Q: The target is a helix-turn-helix transcriptional regulator from Alkalicoccobacillus, possibly just one domain of it: MYQITEPETPFAQFLSQHEITQQRMANMCGVSRETVRRLCKEDREPSVRSARRIIITLQDMDYKVDFDTFWDL

The starting binder is a nanobody: QVQLQESGGGLVQAGGSLRLSCAASGSLSGISAMTWYRQAPGKQREWVATMYNNGTKSYASSVEGRFTLSRDNAKNTVYLQMNSLKPEDTAVYYCNLLKGTRSYWGQGTQVTVSS

This is the structural model for those sequences.
């Protein structure tokens, strides 16, 4: 049993679980590393442009994800 | 707060099946994902599978095709159906629930697969 209190988002968990670094995600989808970092740490929605780039990139890698996998509609 | 209770572990022969359950209770609004991890003695915790709130399912490559997630929303319970079990699946299986940016963990259930 672990006592862990650390901020974590479903996007951050996905990247960690699939061994995708924040830098690699940024490079692959053409958003800044800072954008990826914020989406991993903060309970905030991305801009429409950033979301499209991220989701399309992950889908091109054959992950079955959509916007509402990570962010509320 | 959120409480998680795993169940369904046990001893099974290689090639057999088990179904694990993770039942959640407490303040359950805002759940983003429920995840199974496992840990064998002396090894690091390993990701197994995640059910996202929208129903998306994701699996570690070592279990894909053998393990299946399902959910009973009326019971706030996620299930892990484990088929074609191998001795290397032997571990304590932990349920994790992500709510907002905070994780909650269950106490674990032992799965032992004999050869």
């Amino acid at each position: 049993m672990y006592q862990i209190t650390e901020p974590e988002t479903p996007f951050a968990q996905f990247l960690s679980q699939h061994e995708i670094t924040q830098q690699r995600m940024a490079n692959m989808c053409g958003v800044s590393r800072e954008t990826v970092r914020r989406l991993c740490k903060e309970d905030r929605e991305p801009s429409v442009r950033s979301a499209r780039r991220i989701i399309i990139t992950l889908q091109d890698m054959d992950y079955k994800v959509d916007f509402d996998t990570f962010w509320d509609l | 707060q959120v409480q998680l209770q795993e169940s369904g572990g046990g001893l099974v022969q290689a090639g057999g099946s088990l179904r694990l359950s993770c039942a959640a209770s407490g303040s359950l609004s805002g759940i983003s994902a429920m995840t199974w991890y496992r840990q064998a003695p002396g090894k690091q915790r390993e990701w197994v599978a995640t059910m996202y709130n929208n129903g998306t399912k994701s699996y570690a490559s070592s279990v894909e095709g053998r393990f299946t997630l399902s959910r009973d929303n009326a019971k706030n319970t996620v299930y892990l159906q484990m088929n074609s079990l191998k001795p290397e699946d032997t571990a304590v299986y932990y349920c994790n629930l992500l709510k907002g940016t905070r994780s909650y963990w269950g106490q674990g259930t032992q799965v032992t697969v004999s050869s």

How does it sit?

A: All structures and binding effects here are computed, and only experiments could confirm them. Numbering runs sequentially along each chain.

In the binder's CDR2, T50 hydrogen-bonds to target Q17, S58 to target H18, and N54 and T56 to the target's D68–T69 loop, while Y52 rests against target P10, F14 and T69. Framework W47 covers target Q17 and H18. CDR1 touches target P10, and CDR3 reaches target E8–P10, Q13 and D43. This is the current lead.

Q: T50V replaces a hydrogen-bond partner of target Q17. I'm deciding whether to order it. Does it bind better or worse?

A: Worse; predicted binding drops. Valine only grazes target Q13 and Q17. It has threonine's shape without the hydroxyl, so the lost bond is the likely cost.

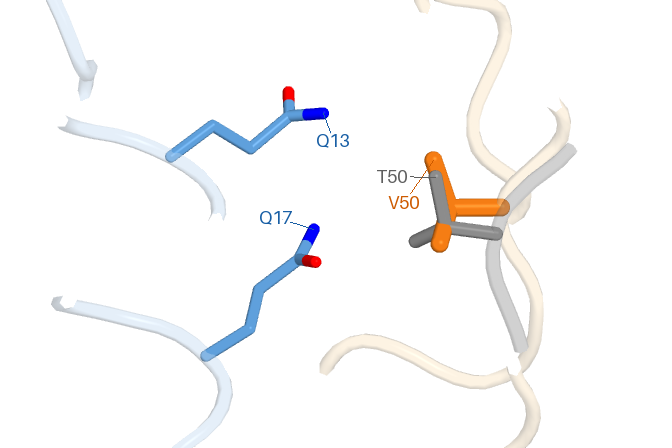
T50V beside target Q13 and Q17, with the old side chain gray, the new one orange and target residues blue. The close-ups each come from a single predicted structure, whose polar contacts are dashed; the discussion ignores those that don't recur across predictions.

Q: Binder T56 bonds to target T69, and binder T101 touches target E8 and D43. How would you tag T56V with T101S: better, worse or tie?

A: Worse in the prediction, with no reliable placement. Losing the hydroxyl at 56 may matter, but the two substitutions can't be separated.

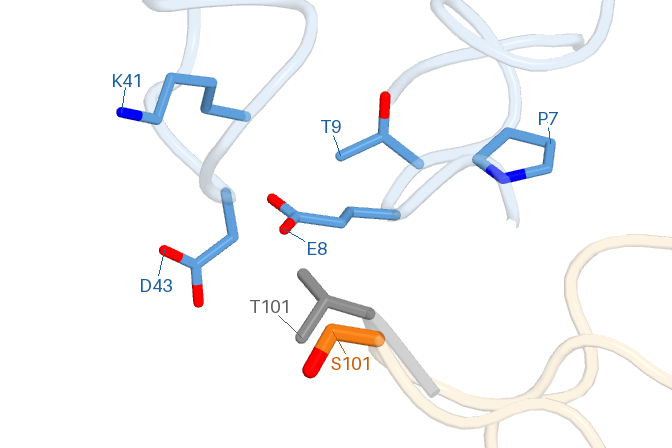
T101S near target E8, T9 and D43.

Q: Binder Y52 lies against target P10, F14 and T69, while binder S103 brushes target Q13. What does Y52G with S103D do to affinity?

A: It lowers predicted affinity sharply and leaves the pose uncertain. Glycine removes a broad aromatic surface, and aspartate adds negative charge near an acidic site; either could hurt.

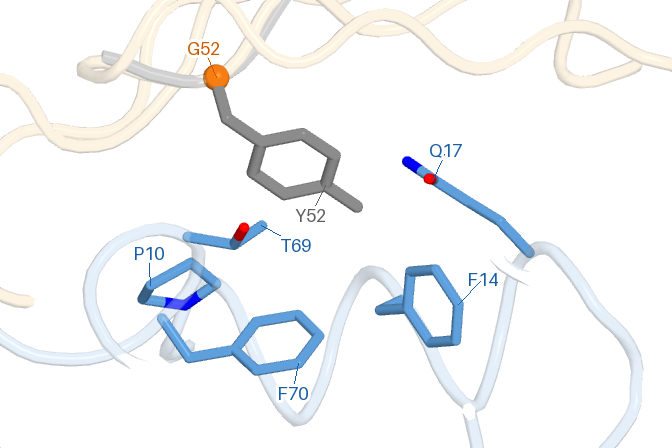
Y52G laid onto the earlier pose, with target P10, F14 and T69.

Q: T50R with Y52D changes that same tyrosine and the threonine bonded to target Q17. Is the binder stickier?

A: No, it is predicted to be far less sticky, and its contacts are unclear. Arginine may be too long here, and aspartate is probably a poor match for the largely nonpolar patch under the ring.

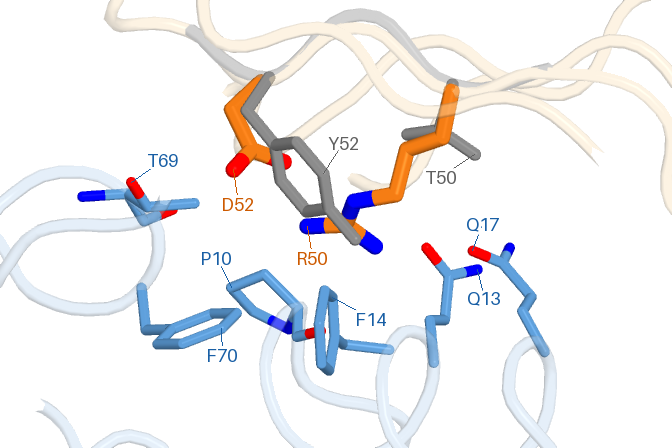
T50R and Y52D laid onto the earlier pose, with target P10, F14 and Q17.

Q: Binder N54 hydrogen-bonds to target D68 and T69. With N54D, does the binder become less sticky?

A: Yes, far less by prediction, with no dependable pose. Aspartate loses the amide's hydrogen-bond donor and is probably repelled by target D68 and nearby D66.

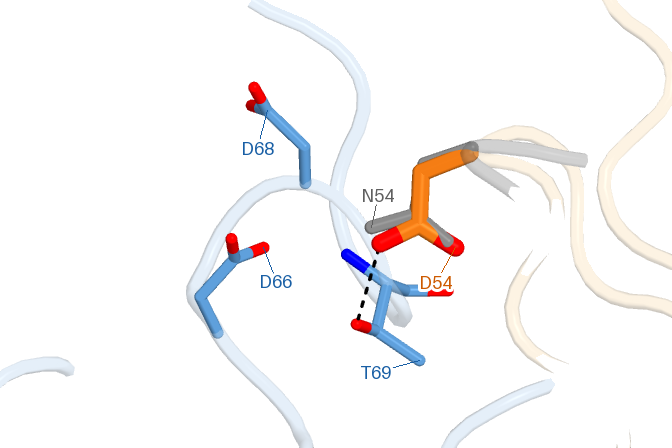
N54D with target D66, D68 and T69.

Q: Binder S58 bonds to target H18. Is S58N an upgrade or a downgrade?

A: A large predicted upgrade, and it becomes the current lead. N58 keeps that bond and adds one to the target's K64 backbone, so the longer amide seems able to bridge both. Elsewhere, binder Y52 gains contact with target F70, and binder T101 loses its packing against target E8.

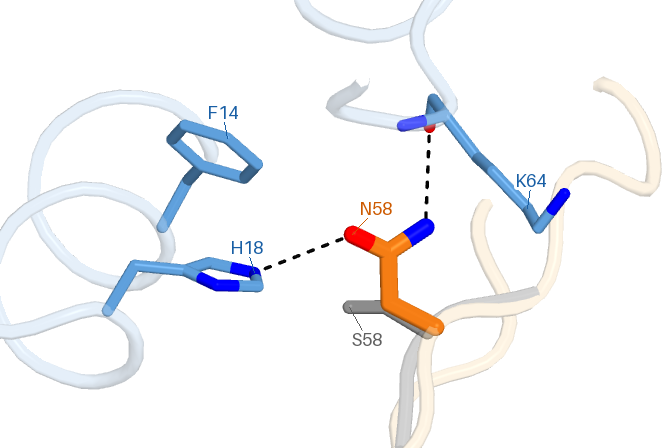
S58N with target F14, H18 and K64.

Q: Binder I31 has no steady partner, and binder L98 lies along target E8, T9, P10 and Q13. If I order I31S with L98Q, should I expect better or worse binding?

A: Neither; predicted binding is about the same, so the current lead stays. S31 bonds to the target backbone at F70 and D72, and Q98 does so at E8. Losses may offset this: binder S32 and Y52 leave target P10, and binder T101 gives up a backbone bond to target E8.

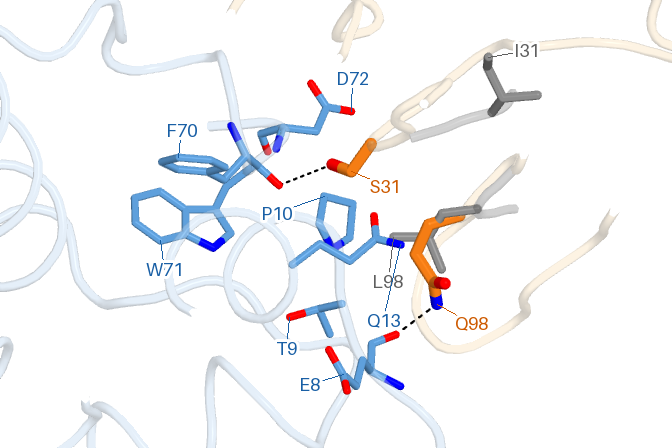
L98Q and I31S with target E8, Q13, F70 and D72.

Q: Binder T56 contacts target K64 and T69, and binder T101 meets target P7, E8 and D43. Binder G100 and R102 skim target E8 and I4, respectively. Is T56V with G100R, T101L and R102H better, worse or a tie?

A: Worse, as modelled. R100 forms a salt bridge with target D43, L101 keeps the old contacts, and H102 has no stable partner. However, V56 loses the bond to target T69, and binder Y52 and W105 lose target P10 and Y2, respectively. These losses may outweigh the bridge.

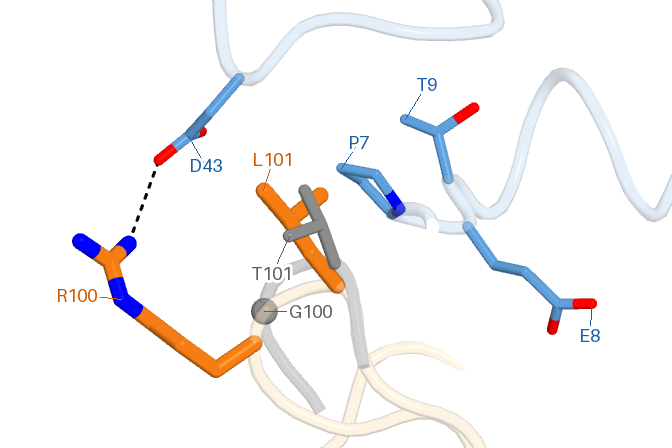
T101L and G100R with target P7, E8 and D43.

Q: What does I31S alone do to affinity, given that the isoleucine makes no lasting contact?

A: It lowers predicted affinity. The pose shifts, and S31 only skims target P10, D43 and F70. Binder T35 gains a bond to target Q13, but binder Y37 and T101 lose theirs to target Q17 and E8. Since adding L98Q gives a tie, glutamine appears to help alongside this serine.

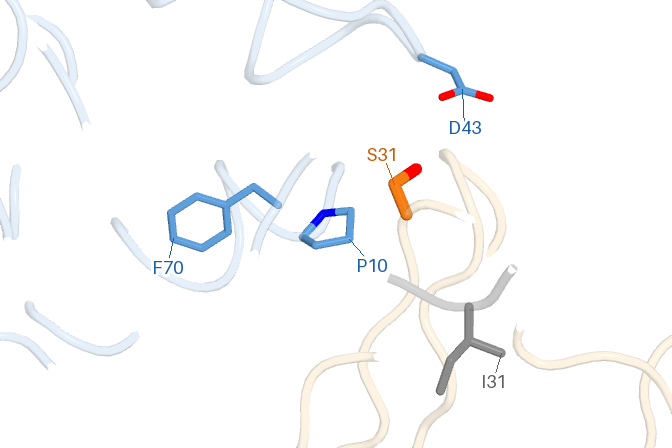
I31S near target P10, D43 and F70, with the old binder laid onto the new pose.

Q: Binder T101 touches target P7 and D43 and shares a backbone bond with target E8. Does T101N make the binder stickier?

A: No, it is predicted to be about equally sticky and isn't kept. N101 retains only target D43, and binder S103 and W105 also lose contacts. The contacts don't explain the tie.

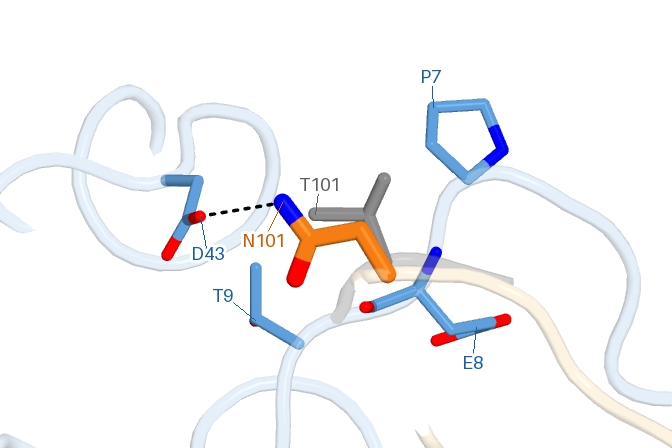
T101N with target P7, E8 and D43.

Q: Binder S32 touches target P10, and binder N54 holds target D68 and T69. Is S32I with N54S less sticky?

A: Yes, computed binding falls steeply, and no clear pose emerges. Serine may be too short to replace the amide's bonds, or isoleucine may crowd the proline.

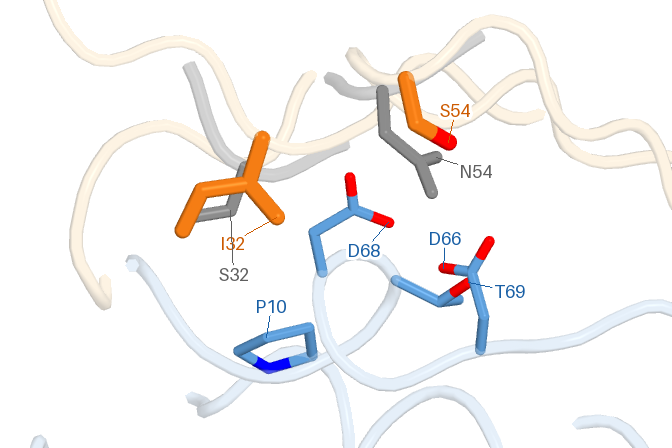
N54S and S32I with target P10, D68 and T69.

Q: Binder Y52 rests on target P10, T69 and F70. In CDR3, G100 grazes target E8, S103 bonds to it, and Y104 has no regular partner. Is Y52D with G100R, S103A and Y104F an upgrade or a downgrade?

A: A large predicted downgrade, without a trustworthy placement. Trading the ring at 52 for an acid is again a suspect, though it isn't isolated.

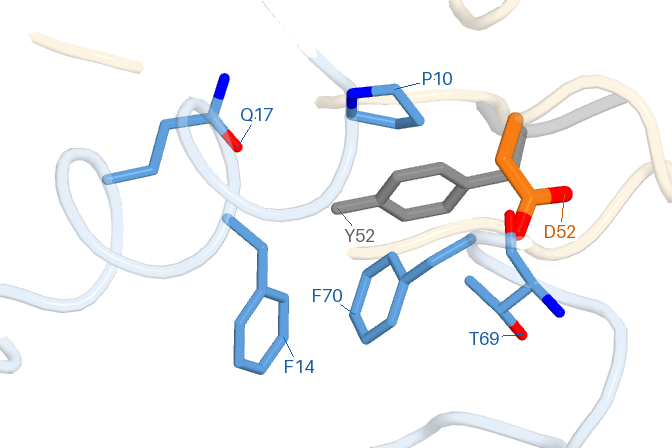
Y52D laid onto the earlier pose, with target P10, T69 and F70.

Q: I'm weighing an order for I31S, K57I, L98Q and G100R together. Binder I31 lacks a steady contact, K57 and G100 brush target K64 and E8, and L98 covers target E8–P10 and Q13. Better or worse?

A: Better; predicted binding improves, making this the current lead. In a shifted pose, R100 forms salt bridges with target D43, E45 and D72. Binder Q98 bonds to target Q13 and the E8 backbone, while binder S31 meets target W71 and D72. I57 still hardly reaches the target, and binder N58 loses its bond to target H18.

I31S with L98Q only ties, so arginine's match to the acidic cluster plausibly makes the difference, though K57I may contribute. G100R also appears in losing designs, so any benefit seems to depend on its company.

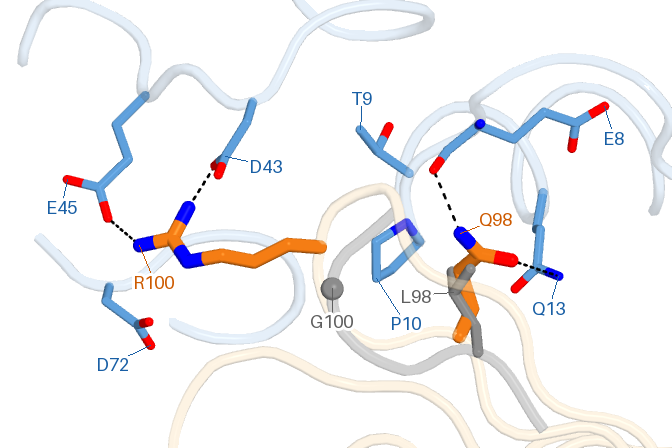
L98Q and G100R with target E8, Q13, D43, E45 and D72.

Q: Binder A33 now touches target P10, while binder N58 meets target H18 and bonds to the K64 backbone. Which tag fits A33I with N58I: better, worse or tie?

A: Worse, by a wide predicted margin, with the pose unresolved. Isoleucine's side chain cannot make the bond at 58, and its bulk may not fit at 33.

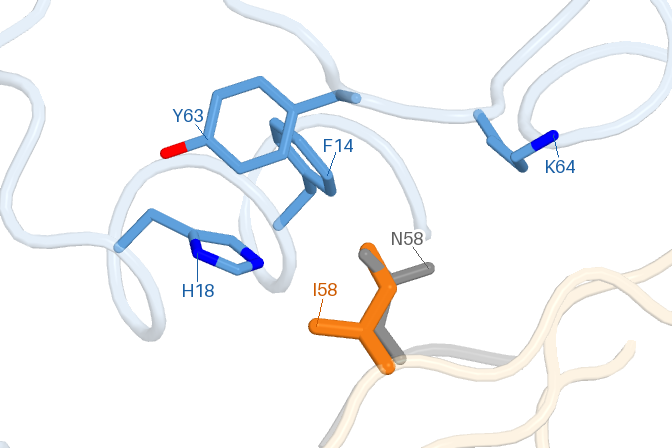
N58I with target F14, H18, Y63 and K64.

Q: Neither binder N53 nor R102 consistently touches the target. What does N53G with R102S do to affinity?

A: It raises predicted affinity, and both join the current lead. Neither new residue makes a steady contact, so contacts don't explain the gain. Glycine might ease the turn between binder Y52 and N54, but that is conjecture.

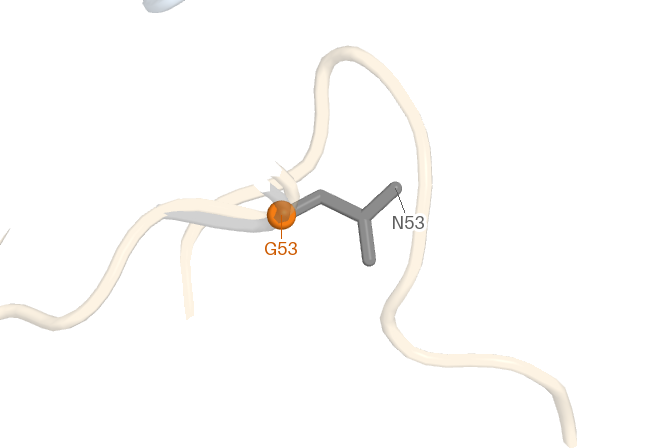
N53G, with no target residue close enough to be drawn.

Q: Binder N58 still bonds to the target's K64 backbone. Does N58Y make the binder stickier?

A: No, far less sticky in the prediction. Tyrosine keeps that bond and adds contact with target F14, H18 and Y63, but binder W47 loses target H18 and binder T56 loses target K64. The ring may displace its neighbours, though the contacts hardly account for so large a drop.

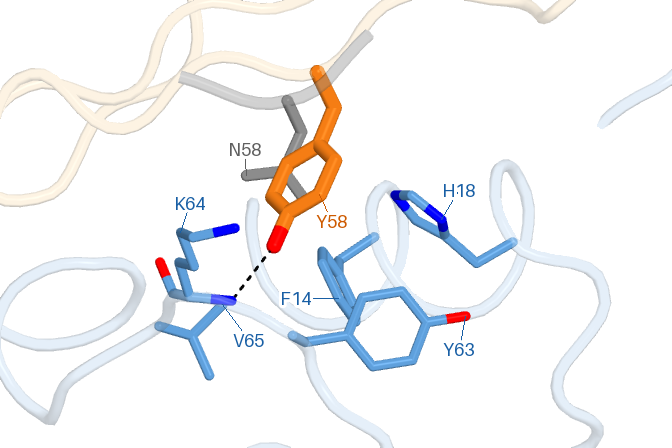
N58Y with target F14, H18, Y63 and K64.

Q: Binder I57 skims target K64, and binder Q98 bonds to target E8 and Q13. With I57L and Q98L, is the binder less sticky?

A: Yes, it is expected to be less sticky. L57 remains marginal, while L98 covers the same surface without either bond. Binder S31 also loses target W71 and D72, although new bonds form elsewhere. The missing amide at 98 is the likelier cause.

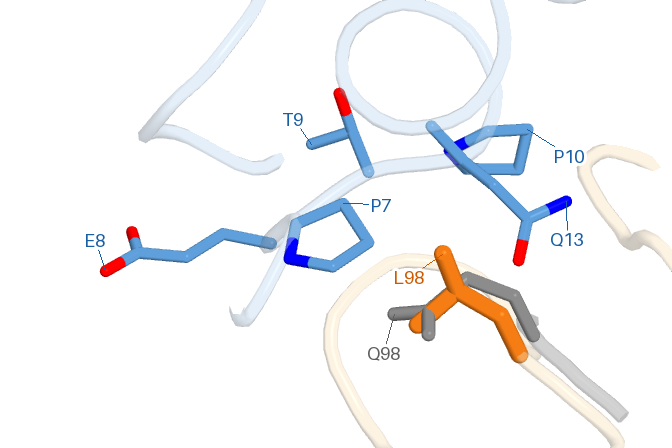
Q98L with target E8, T9, P10 and Q13.

Q: Binder T35 lightly touches target Q13 and Q17, and binder N96 bonds to target Q13. Is T35V with N96G an upgrade or a downgrade?

A: A large computed downgrade. V35 keeps the same faint contacts, but G96 loses the bond, and binder S31, A33 and Y37 also lose interactions. Either original residue may help support the surrounding polar network.

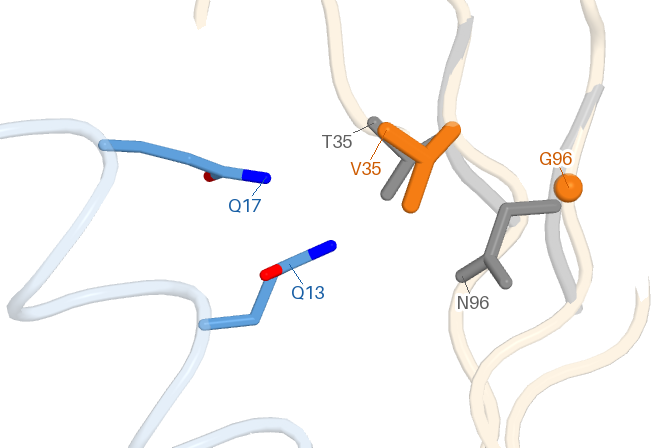
T35V and N96G with target Q13 and Q17.

Q: Binder Y52 lies against target T69 and F70, and binder N54 bonds to target D68 and T69. If I order Y52T with N54S, is binding better or worse?

A: Far worse by prediction, with no settled pose. Both side chains shrink, probably weakening the hold on that target loop.

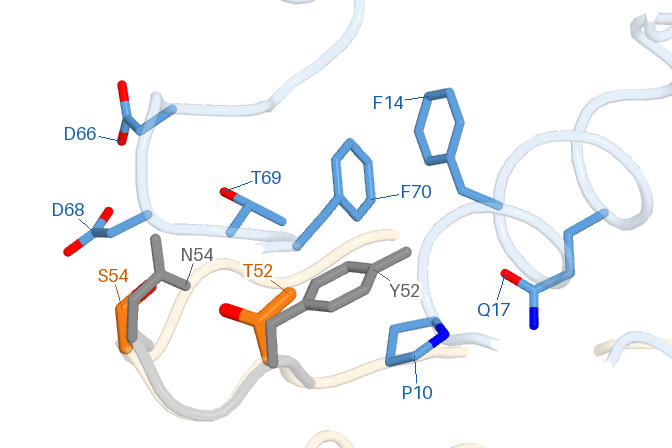
Y52T and N54S laid onto the earlier pose, with target D68, T69 and F70.

Q: Which design is best overall?

A: The one carrying I31S, N53G, K57I, S58N, L98Q, G100R and R102S: QVQLQESGGGLVQAGGSLRLSCAASGSLSGSSAMTWYRQAPGKQREWVATMYGNGTINYASSVEGRFTLSRDNAKNTVYLQMNSLKPEDTAVYYCNLQKRTSSYWGQGTQVTVSS

It is predicted to bind far better than the start, with a confidently modelled interface.

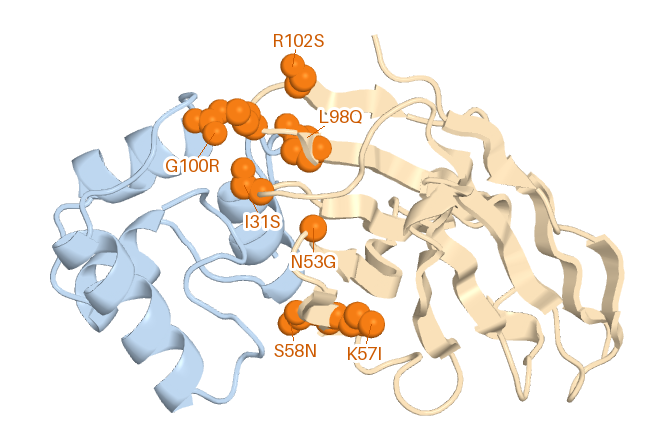
The whole final complex, with the target pale blue, the binder pale orange and side chains that differ from the start as orange spheres.

Q: What does this target want from a binder?

A: The predictions favor hydrogen-bonding side chains of suitable length. Single substitutions give the clearest support: a hydroxyl at binder 50 for target Q17, a neutral amide at 54 for target D68 and T69, and asparagine at 58 for the target's K64 backbone.

Combined substitutions suggest an aromatic ring at binder 52 against target T69 and F70, amides at 96 and 98 around target Q13, and arginine at 100 facing target D43, E45 and D72. Serine at 31 is favored only in combination, and binder G53 and S102 help as a pair for unclear reasons.

The predictions disfavor acids in CDR2 at 52 or 54, designs that shrink those residues, bulky side chains at 58, and nonpolar replacements for the hydrogen-bonding residues, even when the shape is similar.